# Antibody Fv variants against a DUF1364 domain-containing protein

The target was a DUF1364 domain-containing protein from Pseudomonadota.

Target sequence: MAKIVCKKARNSARGEDCTFNILEVCNFNSETTVLCHLPDGAKGMGMKSCDLTSAAYGCSSCHDVVDGRVYDDKYQEHSEWYMRRAQTRTLRRMIVIGVVKFG

Starting Fv, numbered sequentially along each chain: VH: QVQLVQSGAEVKKPGASVKVSCKASGYTHTLKSANWMRQAPGQGLEWMGWIKAHGGTTTYADKFQGRVTFTLDTSISTAYMELSRLRSDDTAVYYCARHSDNENYYLLYWGQGTLVTVSS VL: DVVMTQSPLSLPVTLGQPASISCRSSQSLLSNNGDNRLHWYLQKPGQSPQLLIYLASNRESGVPDRFSGSGSGTDFTLKISRVEAEDVGVYYCMQQLGRPITFGQGTKLEIK

Predicted structure:
């Protein structure tokens, strides 16, 4: 399956609000925001995750936790909820700012 | 039952320091942050700043920069606020507070407050 | 810093009557995530502040349904449909769009 990639989406992340907002982890510093790849061991067998479909805006602190570089007990317990929220928020934001369009 | 229990009232002289503790209990997760507010007698609420364990981030409101220090001892679920070079206008009730279990955008749990009186 | 301005600052109300408190911010509190980062607290006499409304319009668990919040951007309202004696205290709006957190001046609600 071809990766859904958008250079505009990657370049739009700086300055955006973090969409994970992991409790007591998020730094609220939009200057650190990048388009984070979500860990997706549940994606279809043999396929790499798609950048846009498995990605979310995350601040540097939340990114470290999501990537597993920093342990956080709340995130570990509720990781699917945080990831789903972040994906939903990111897609909505991308539509609002015109990174993703219908038609 | 989530609770934040603060240390008792203190009376201090100008120029001294005070250290207020805030012990958390009833949480299912490790204590990782605290916000501090104060309220002078008959006055409104004023945010002093916050500390978060991840990244070692501490933010002090400009008014208190250089006079206040926040620390966390996660092993005993206790946050501390130390205010130095006290003045009479530092007389206030000091509160610790934390966000909800799910959201960072508002303070849900508040300590009972600690009256600090600064008198000559 | 975001300046929060409440009105009125003193609100005498007859029991059973509605009450309304206004809060205006010096800049929009609508985040890029679509949330209005404006919250309402009640500080009853001798107590710590307690959360009533979060994100402009959501009632915190245990808060009676006579309390409601509305507004967006810079103008927000807290309404009490029928004031009860237990509603006496000082009401604060608070913003947490980012840092610093700032509060309104407070509105003292009293039964007349």
């Amino acid at each position: 399956m071809a990766k859904i990639v958008c250079k505009k989406a990657r370049n739009s992340a700086r300055g955006e609000d973090c969409t994970f907002n992991i409790l007591e982890v998020c730094n609220f510093n939009s200057e650190t925001t990048v388009l984070c790849h979500l860990p997706d061991g549940a994606k279809g067998m043999g396929m790499k995750s798609c950048d846009l479909t498995s990605a979310a805006y995350g601040c540097s602190s939340c990114h470290d936790v999501v990537d597993g570089r920093v342990y956080d007990d709340k995130y570990q317990e509720h990781s699917e909820w945080y990831m789903r929220r972040a994906q939903t928020r990111t897609l909505r934001r991308m539509i609002v700012i015109g990174v993703v369009k219908f038609g | 039952q989530v609770q934040l229990v603060q240390s008792g009232a203190e009376v201090k002289k100008p120029g001294a320091s005070v250290k207020v503790s805030c012990k958390a209990s009833g949480y299912t997760h490790t204590l990782k942050s605290a916000n501090w507010m104060r309220q002078a007698p008959g006055q409104g609420l004023e945010w002093m700043g916050w500390i978060k364990a991840h990244g070692g981030t501490t933010t002090y409101a400009d008014k208190f920069q250089g006079r206040v220090t926040f620390t966390l001892d996660t092993s005993i679920s206790t946050a501390y606020m130390e205010l130095s070079r006290l003045r009479s206008d530092d007389t206030a009730v000091y509160y610790c507070a934390r966000h909800s279990d799910n959201e960072n955008y508002y303070l849900l749990y508040w300590g009972q407050g600690t009256l600090v009186t600064v008198s000559s | 810093d975001v300046v929060m301005t409440q009105s009125p600052l003193s609100l005498p109300v007859t029991l059973g009557q509605p009450a309304s408190i206004s809060c205006r911010s010096s800049q929009s509190l609508l985040s890029n995530n679509g949330d209005n980062r404006l919250h309402w607290y009640l500080q009853k006499p001798g107590q710590s502040p307690q959360l009533l409304i979060y994100l402009a319009s959501n009632r915190e668990s245990g808060v009676p349904d006579r309390f409601s919040g509305s507004g967006s951007g810079t103008d927000f309202t807290l309404k009490i449909s029928r004031v009860e004696a237990e509603d006496v205290g000082v009401y604060y709006c608070m913003q947490q769009l980012g840092r610093p957190i700032t509060f309104g001046q407070g509105t003292k609600l009293e039964i007349k």

All structures and binding outcomes described here came from computational predictions of the complex, and none was measured.

## Around the target's Asn21–Phe28 loop

Predicted binding by the VH K32R mutant resembled that of the starting design, which remained the current lead. Like lysine, arginine at this CDR-H1 position formed salt bridges with target Asp72 and Asp73, and met target Glu24 through packing and a backbone hydrogen bond. Nearby, VH His99 gained contact with target Leu23 and Glu24, while VH Ser33 lost its backbone bond to that glutamate. Either long, positive side chain appeared to suit this acidic patch.

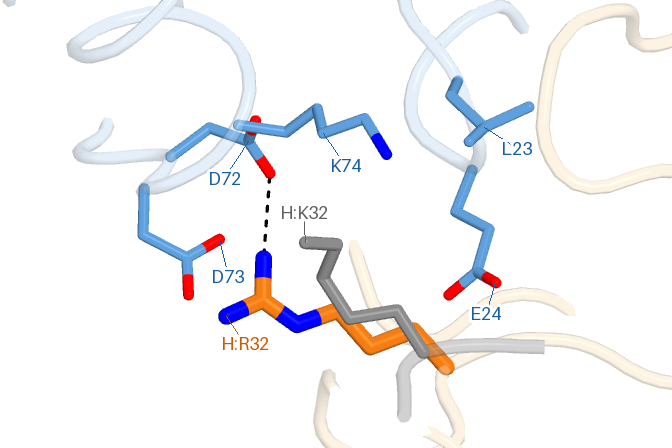
VH K32R beside target Glu24, Asp72 and Asp73, with the old side chain in gray, the new one in orange and target residues in blue. In every panel, a dashed line is a polar contact in that particular model; the text follows the consensus of the predictions, so the two can differ.

Computed affinity for the target fell after VH N104L, in CDR-H3. The asparagine had hydrogen-bonded to the backbone of target Asn21, Ile22 and Glu24 while resting against Leu23 and Phe28. The mutant could not be placed reliably on the target, so its contacts were unknown. Leucine is similar in size but has no side-chain amide, which suggested that the hydrogen bonding mattered.

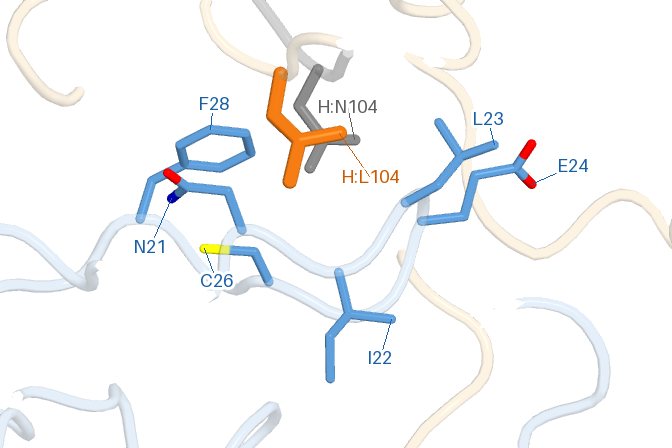
VH N104L with target Asn21, Ile22, Leu23, Glu24 and Phe28.

The modelled interface was plausibly less stable after VH R98T. Arginine at the base of CDR-H3 had formed a salt bridge with target Glu24. This mutant also gave no trustworthy pose, but threonine, being short and neutral, was probably unable to engage that carboxylate.

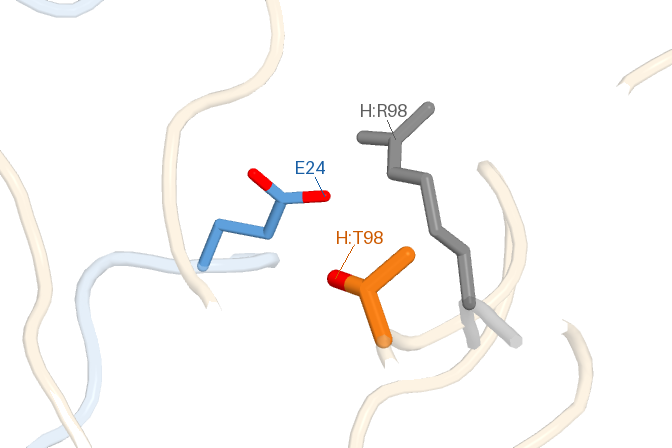
VH R98T with target Glu24.

With VH K52N present, the binder's hold on the target was predicted to stay about the same, and the mutation was not kept. The CDR-H2 lysine had lain against target Val25 and Asn27, whereas asparagine only grazed Glu24 and Val25. VL Asn33 also lost its hydrogen bond to the backbone of target Cys18. That these losses cost so little suggested that lysine had brought little net benefit.

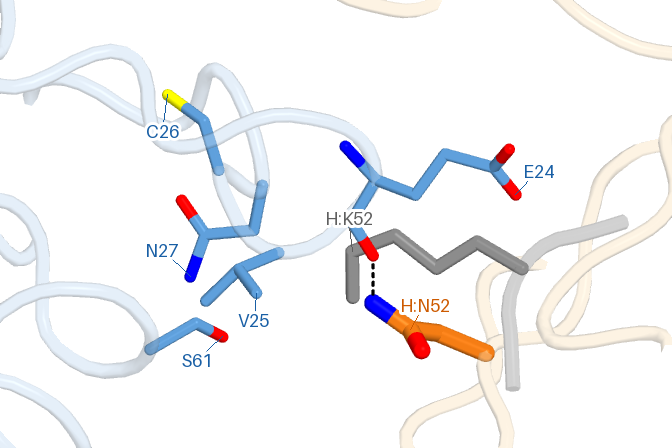
VH K52N near target Glu24, Val25 and Asn27.

## CDR-H1 and the target's helical surface

With VH H29Y installed, the Fv was predicted to be a superior binder, and it became the current lead. Histidine had packed against target Asp73 and Lys74. Tyrosine kept both contacts, extended to target Glu77 and hydrogen-bonded to Glu77 and His78. VH Lys52 also picked up contact with target Cys26. The longer aromatic side chain, tipped with a hydroxyl, apparently reached polar partners that histidine had not.

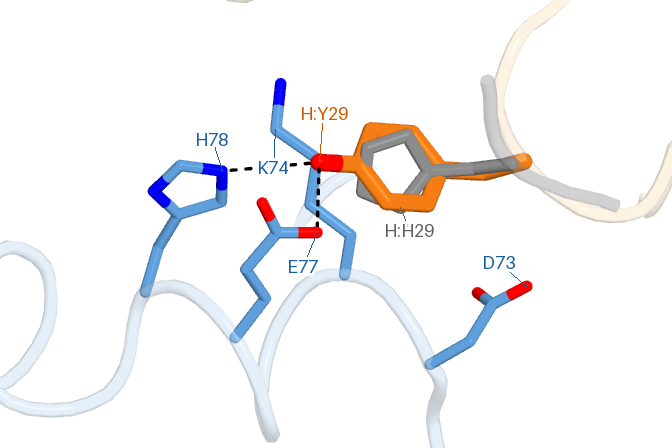
VH H29Y with target Asp73, Lys74, Glu77 and His78.

## CDR-H2 and the base of CDR-H3

Modelled binding by the VH K52L mutant surpassed that of the current lead, and the mutation was carried forward with VH H29Y. In the preceding lead, lysine had run along target Glu24 through Asn27 and hydrogen-bonded to the Val25 backbone. Leucine gave up that bond and the Cys26 contact but kept the other three. VH Trp50 gained packing against target Asn27, as did VL Asn33 against target Arg89. Leucine may have covered this loop without the cost of partly burying a charge, whereas the polar asparagine had hardly engaged it.

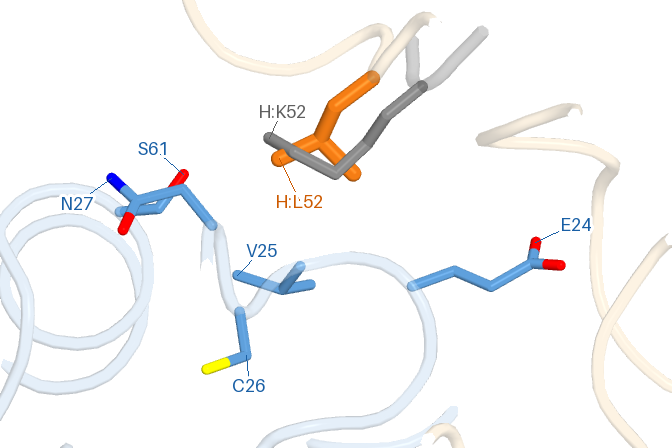
VH K52L beside target Glu24, Val25, Cys26 and Asn27.

Predicted affinity was essentially unchanged after VH R98H, so the current lead kept its arginine. Histidine still lay against target Glu24 and replaced the salt bridge with a hydrogen bond. Set beside the threonine result, this suggested that reaching the glutamate with a polar group mattered more than carrying a full positive charge.

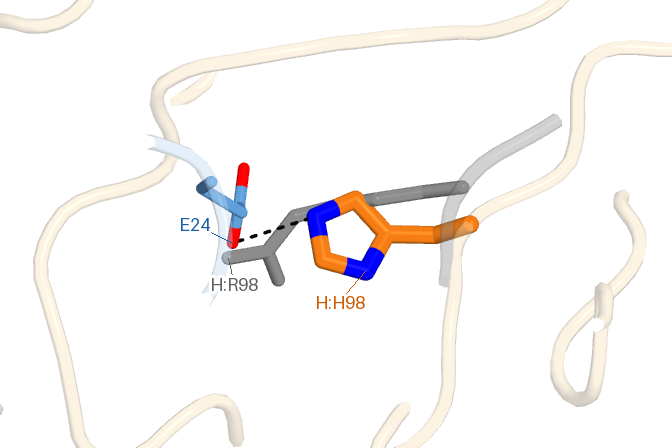
VH R98H with target Glu24.

After VH L52V, the computed interface was plausibly far less stable, and leucine stayed. Of leucine's contacts with target Glu24, Val25 and Asn27, valine retained only Val25. VL Asn32 also lost its backbone hydrogen bond to target Asp17. Shorter reach alone did not explain so large a drop, since asparagine had been tolerated here in the starting design. Valine's branching next to the backbone may also have disturbed the fit.

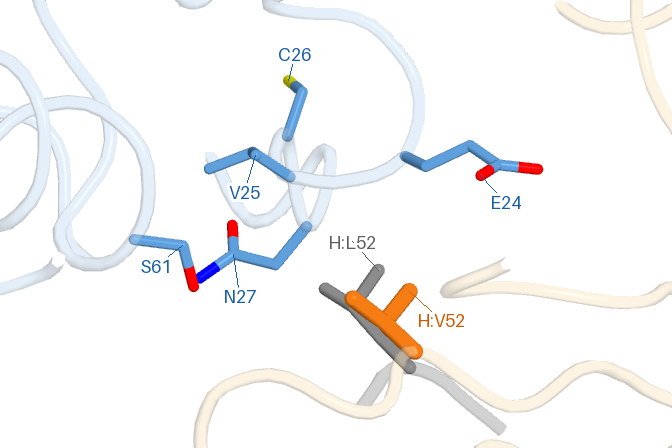
VH L52V near target Glu24, Val25 and Asn27.

## CDR-L1 and the middle of CDR-H3

Given VL N32T, the binder's grip was expected to remain much as it was, and the current lead did not change. Threonine in CDR-L1 preserved the backbone hydrogen bond to target Asp17 and the packing against Asp17 and Arg93. It added another hydrogen bond to that aspartate, and VH Tyr27 came into contact with target Glu24. These additions brought no evident advantage, perhaps because polar contacts here merely replaced interactions with water.

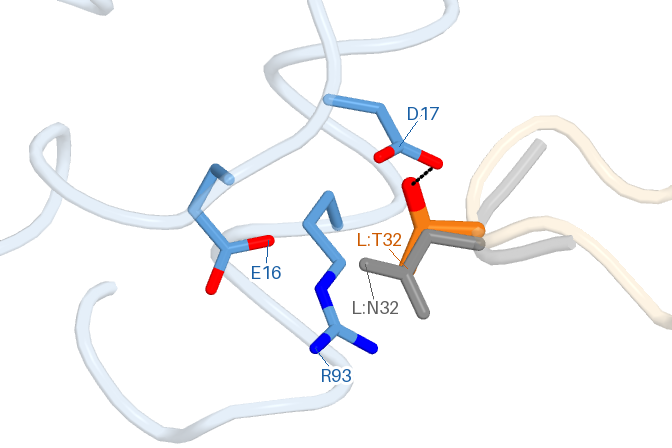
VL N32T with target Glu16, Asp17 and Arg93.

Carrying VH N104Y, the Fv was modelled as an inferior binder. In the current lead, the asparagine hydrogen-bonded to the backbone of target Ile22 and sat against Leu23 and Phe28. Tyrosine found no consistent contact with the target. VH Tyr29 lost its bond to target His78, and VL Asn32 exchanged its backbone bond and packing with target Asp17 for a different hydrogen bond. The ring was probably too large for the site and shifted the binder.

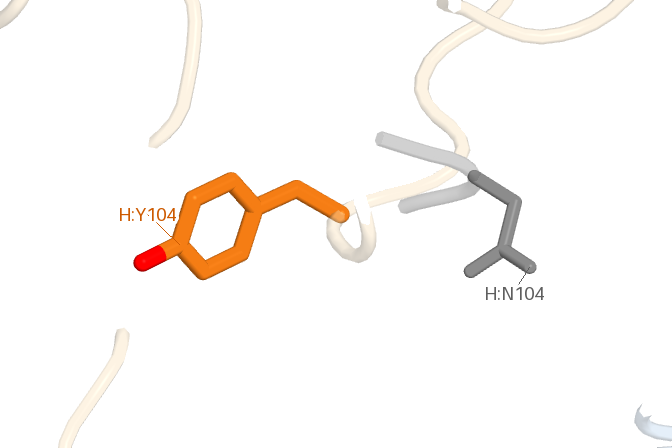
VH N104Y, with the old binder laid onto the new pose and no target residue near enough to draw.

Computed binding by the VH Y105W mutant trailed that of the current lead. Tyrosine had hydrogen-bonded to target Asn21 and Arg89 and packed against Asn21 and Phe28. Tryptophan spread onto target Leu23 and Glu24 as well, but made neither hydrogen bond. VH Asn104 lost its bond to target Ile22, and VL Asn32 its backbone bond and packing with target Asp17. Broader packing apparently failed to repay the lost polar contacts.

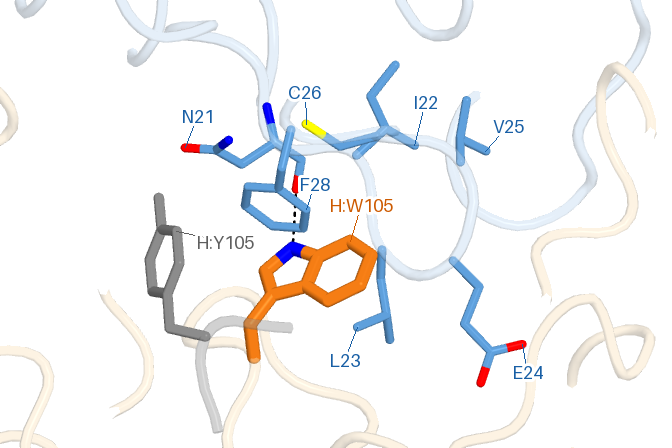
VH Y105W with target Asn21, Leu23, Glu24 and Phe28.

Expected affinity was reduced after VH N104H. Histidine kept the contacts with target Leu23 and Phe28 and added Asn21, but lacked the bond to the Ile22 backbone. VH Tyr29 also lost its packing against target Asp73 and its bonds to Glu77 and His78. Together with leucine and tyrosine, this pointed to a need for a compact amide positioned to meet the target backbone.

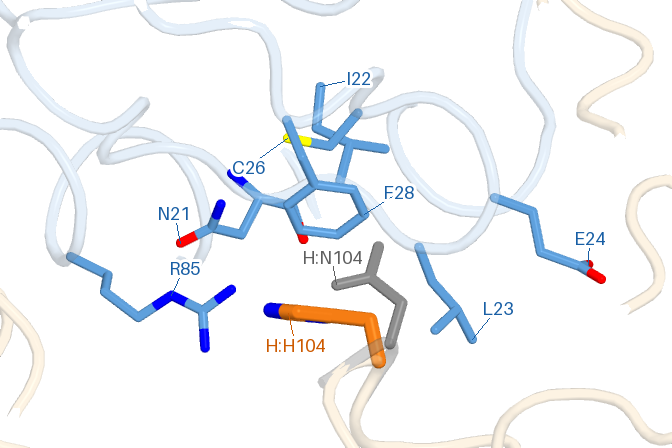
VH N104H among target Asn21, Ile22, Leu23 and Phe28.

The predicted interface was plausibly less stable after the charge reversal VH E103R. Glutamate had formed a salt bridge with target Arg85, whereas the new arginine lay against target His78 and Trp81. Loss of the ion pair, perhaps compounded by repulsion between the two arginines, was the likely cause.

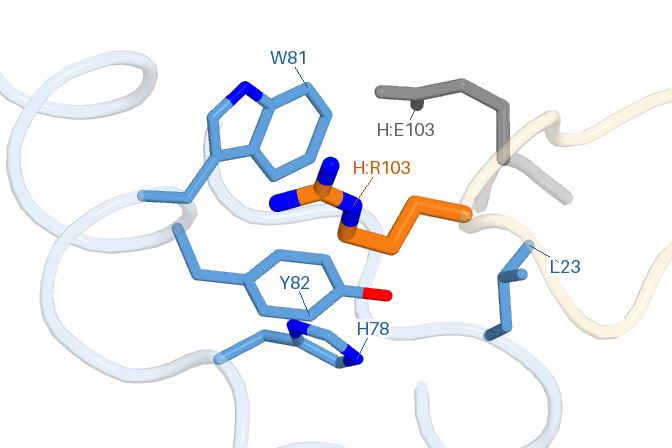
VH E103R with target Leu23, His78, Trp81 and Tyr82, the old binder laid onto the new pose.

With VH Y105N present, the binder's hold was predicted to loosen. Asparagine touched only target Phe28, giving up tyrosine's bonds to Asn21 and Arg89. VL Asn32 gained hydrogen bonds to target Asp17 and Arg93, but VH Tyr29 lost its packing against target Asp73 and Lys74 and its bond to Glu77. Tyrosine seemed to combine reach with a well-placed hydroxyl, which neither asparagine nor tryptophan could reproduce.

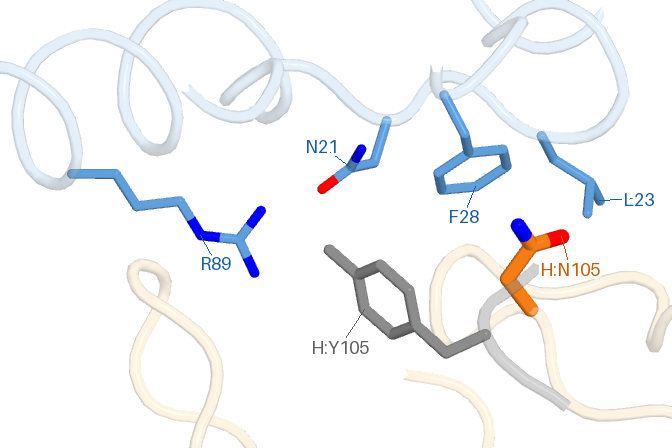
VH Y105N with target Asn21, Leu23, Phe28 and Arg89.

With VL N32G installed, the Fv was computed to be a superior binder, and it became the current lead. Glycine shed the packing against target Asp17 and Arg93 but kept the backbone hydrogen bond to Asp17. The contacts alone did not explain the gain. Glycine may have let CDR-L1 make that bond with less strain than asparagine or threonine allowed.

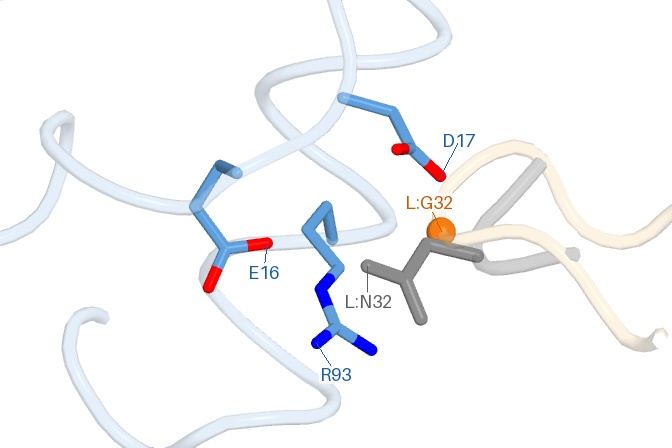
VL N32G beside target Glu16, Asp17 and Arg93.

## The interface as a whole

The highest-ranked design combined VH H29Y/K52L with VL N32G. Its predicted binding was far better than that of the starting design, although confidence in its modelled interface was only moderate.

Final Fv: VH: QVQLVQSGAEVKKPGASVKVSCKASGYTYTLKSANWMRQAPGQGLEWMGWILAHGGTTTYADKFQGRVTFTLDTSISTAYMELSRLRSDDTAVYYCARHSDNENYYLLYWGQGTLVTVSS VL: DVVMTQSPLSLPVTLGQPASISCRSSQSLLSGNGDNRLHWYLQKPGQSPQLLIYLASNRESGVPDRFSGSGSGTDFTLKISRVEAEDVGVYYCMQQLGRPITFGQGTKLEIK

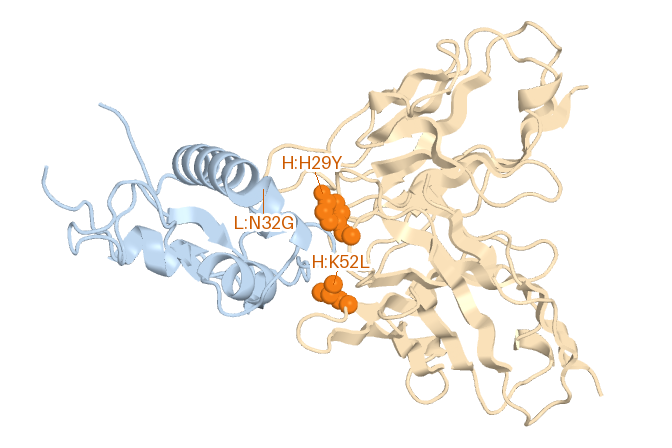
The final complex, with the target in pale blue, the binder in pale orange and the side chains that differ from the start as orange spheres.

The predictions favored a binder that engaged the target's Asn21–Phe28 loop with closely fitted side chains. That meant asparagine at VH 104 to bond with the target backbone, tyrosine at VH 105 to lie against target Asn21 and Phe28 and reach Arg89, and leucine at VH 52 to cover target Glu24, Val25 and Asn27. VH 98 appeared to need a polar partner for target Glu24, with arginine and histidine serving about equally.

Around that loop, the models preferred tyrosine at VH 29 for target Glu77 and His78, and glutamate at VH 103 opposite target Arg85. They accepted lysine or arginine at VH 32 beside target Asp72. At VL 32 they favored glycine, with only a backbone bond to target Asp17.

The predictions argued against valine at VH 52, threonine at VH 98, charge reversal at VH 103, hydrophobic or ring-bearing replacements at VH 104, and tryptophan or asparagine at VH 105. In CDR-H3 especially, they favored keeping well-placed polar bonds over trading them for more packing.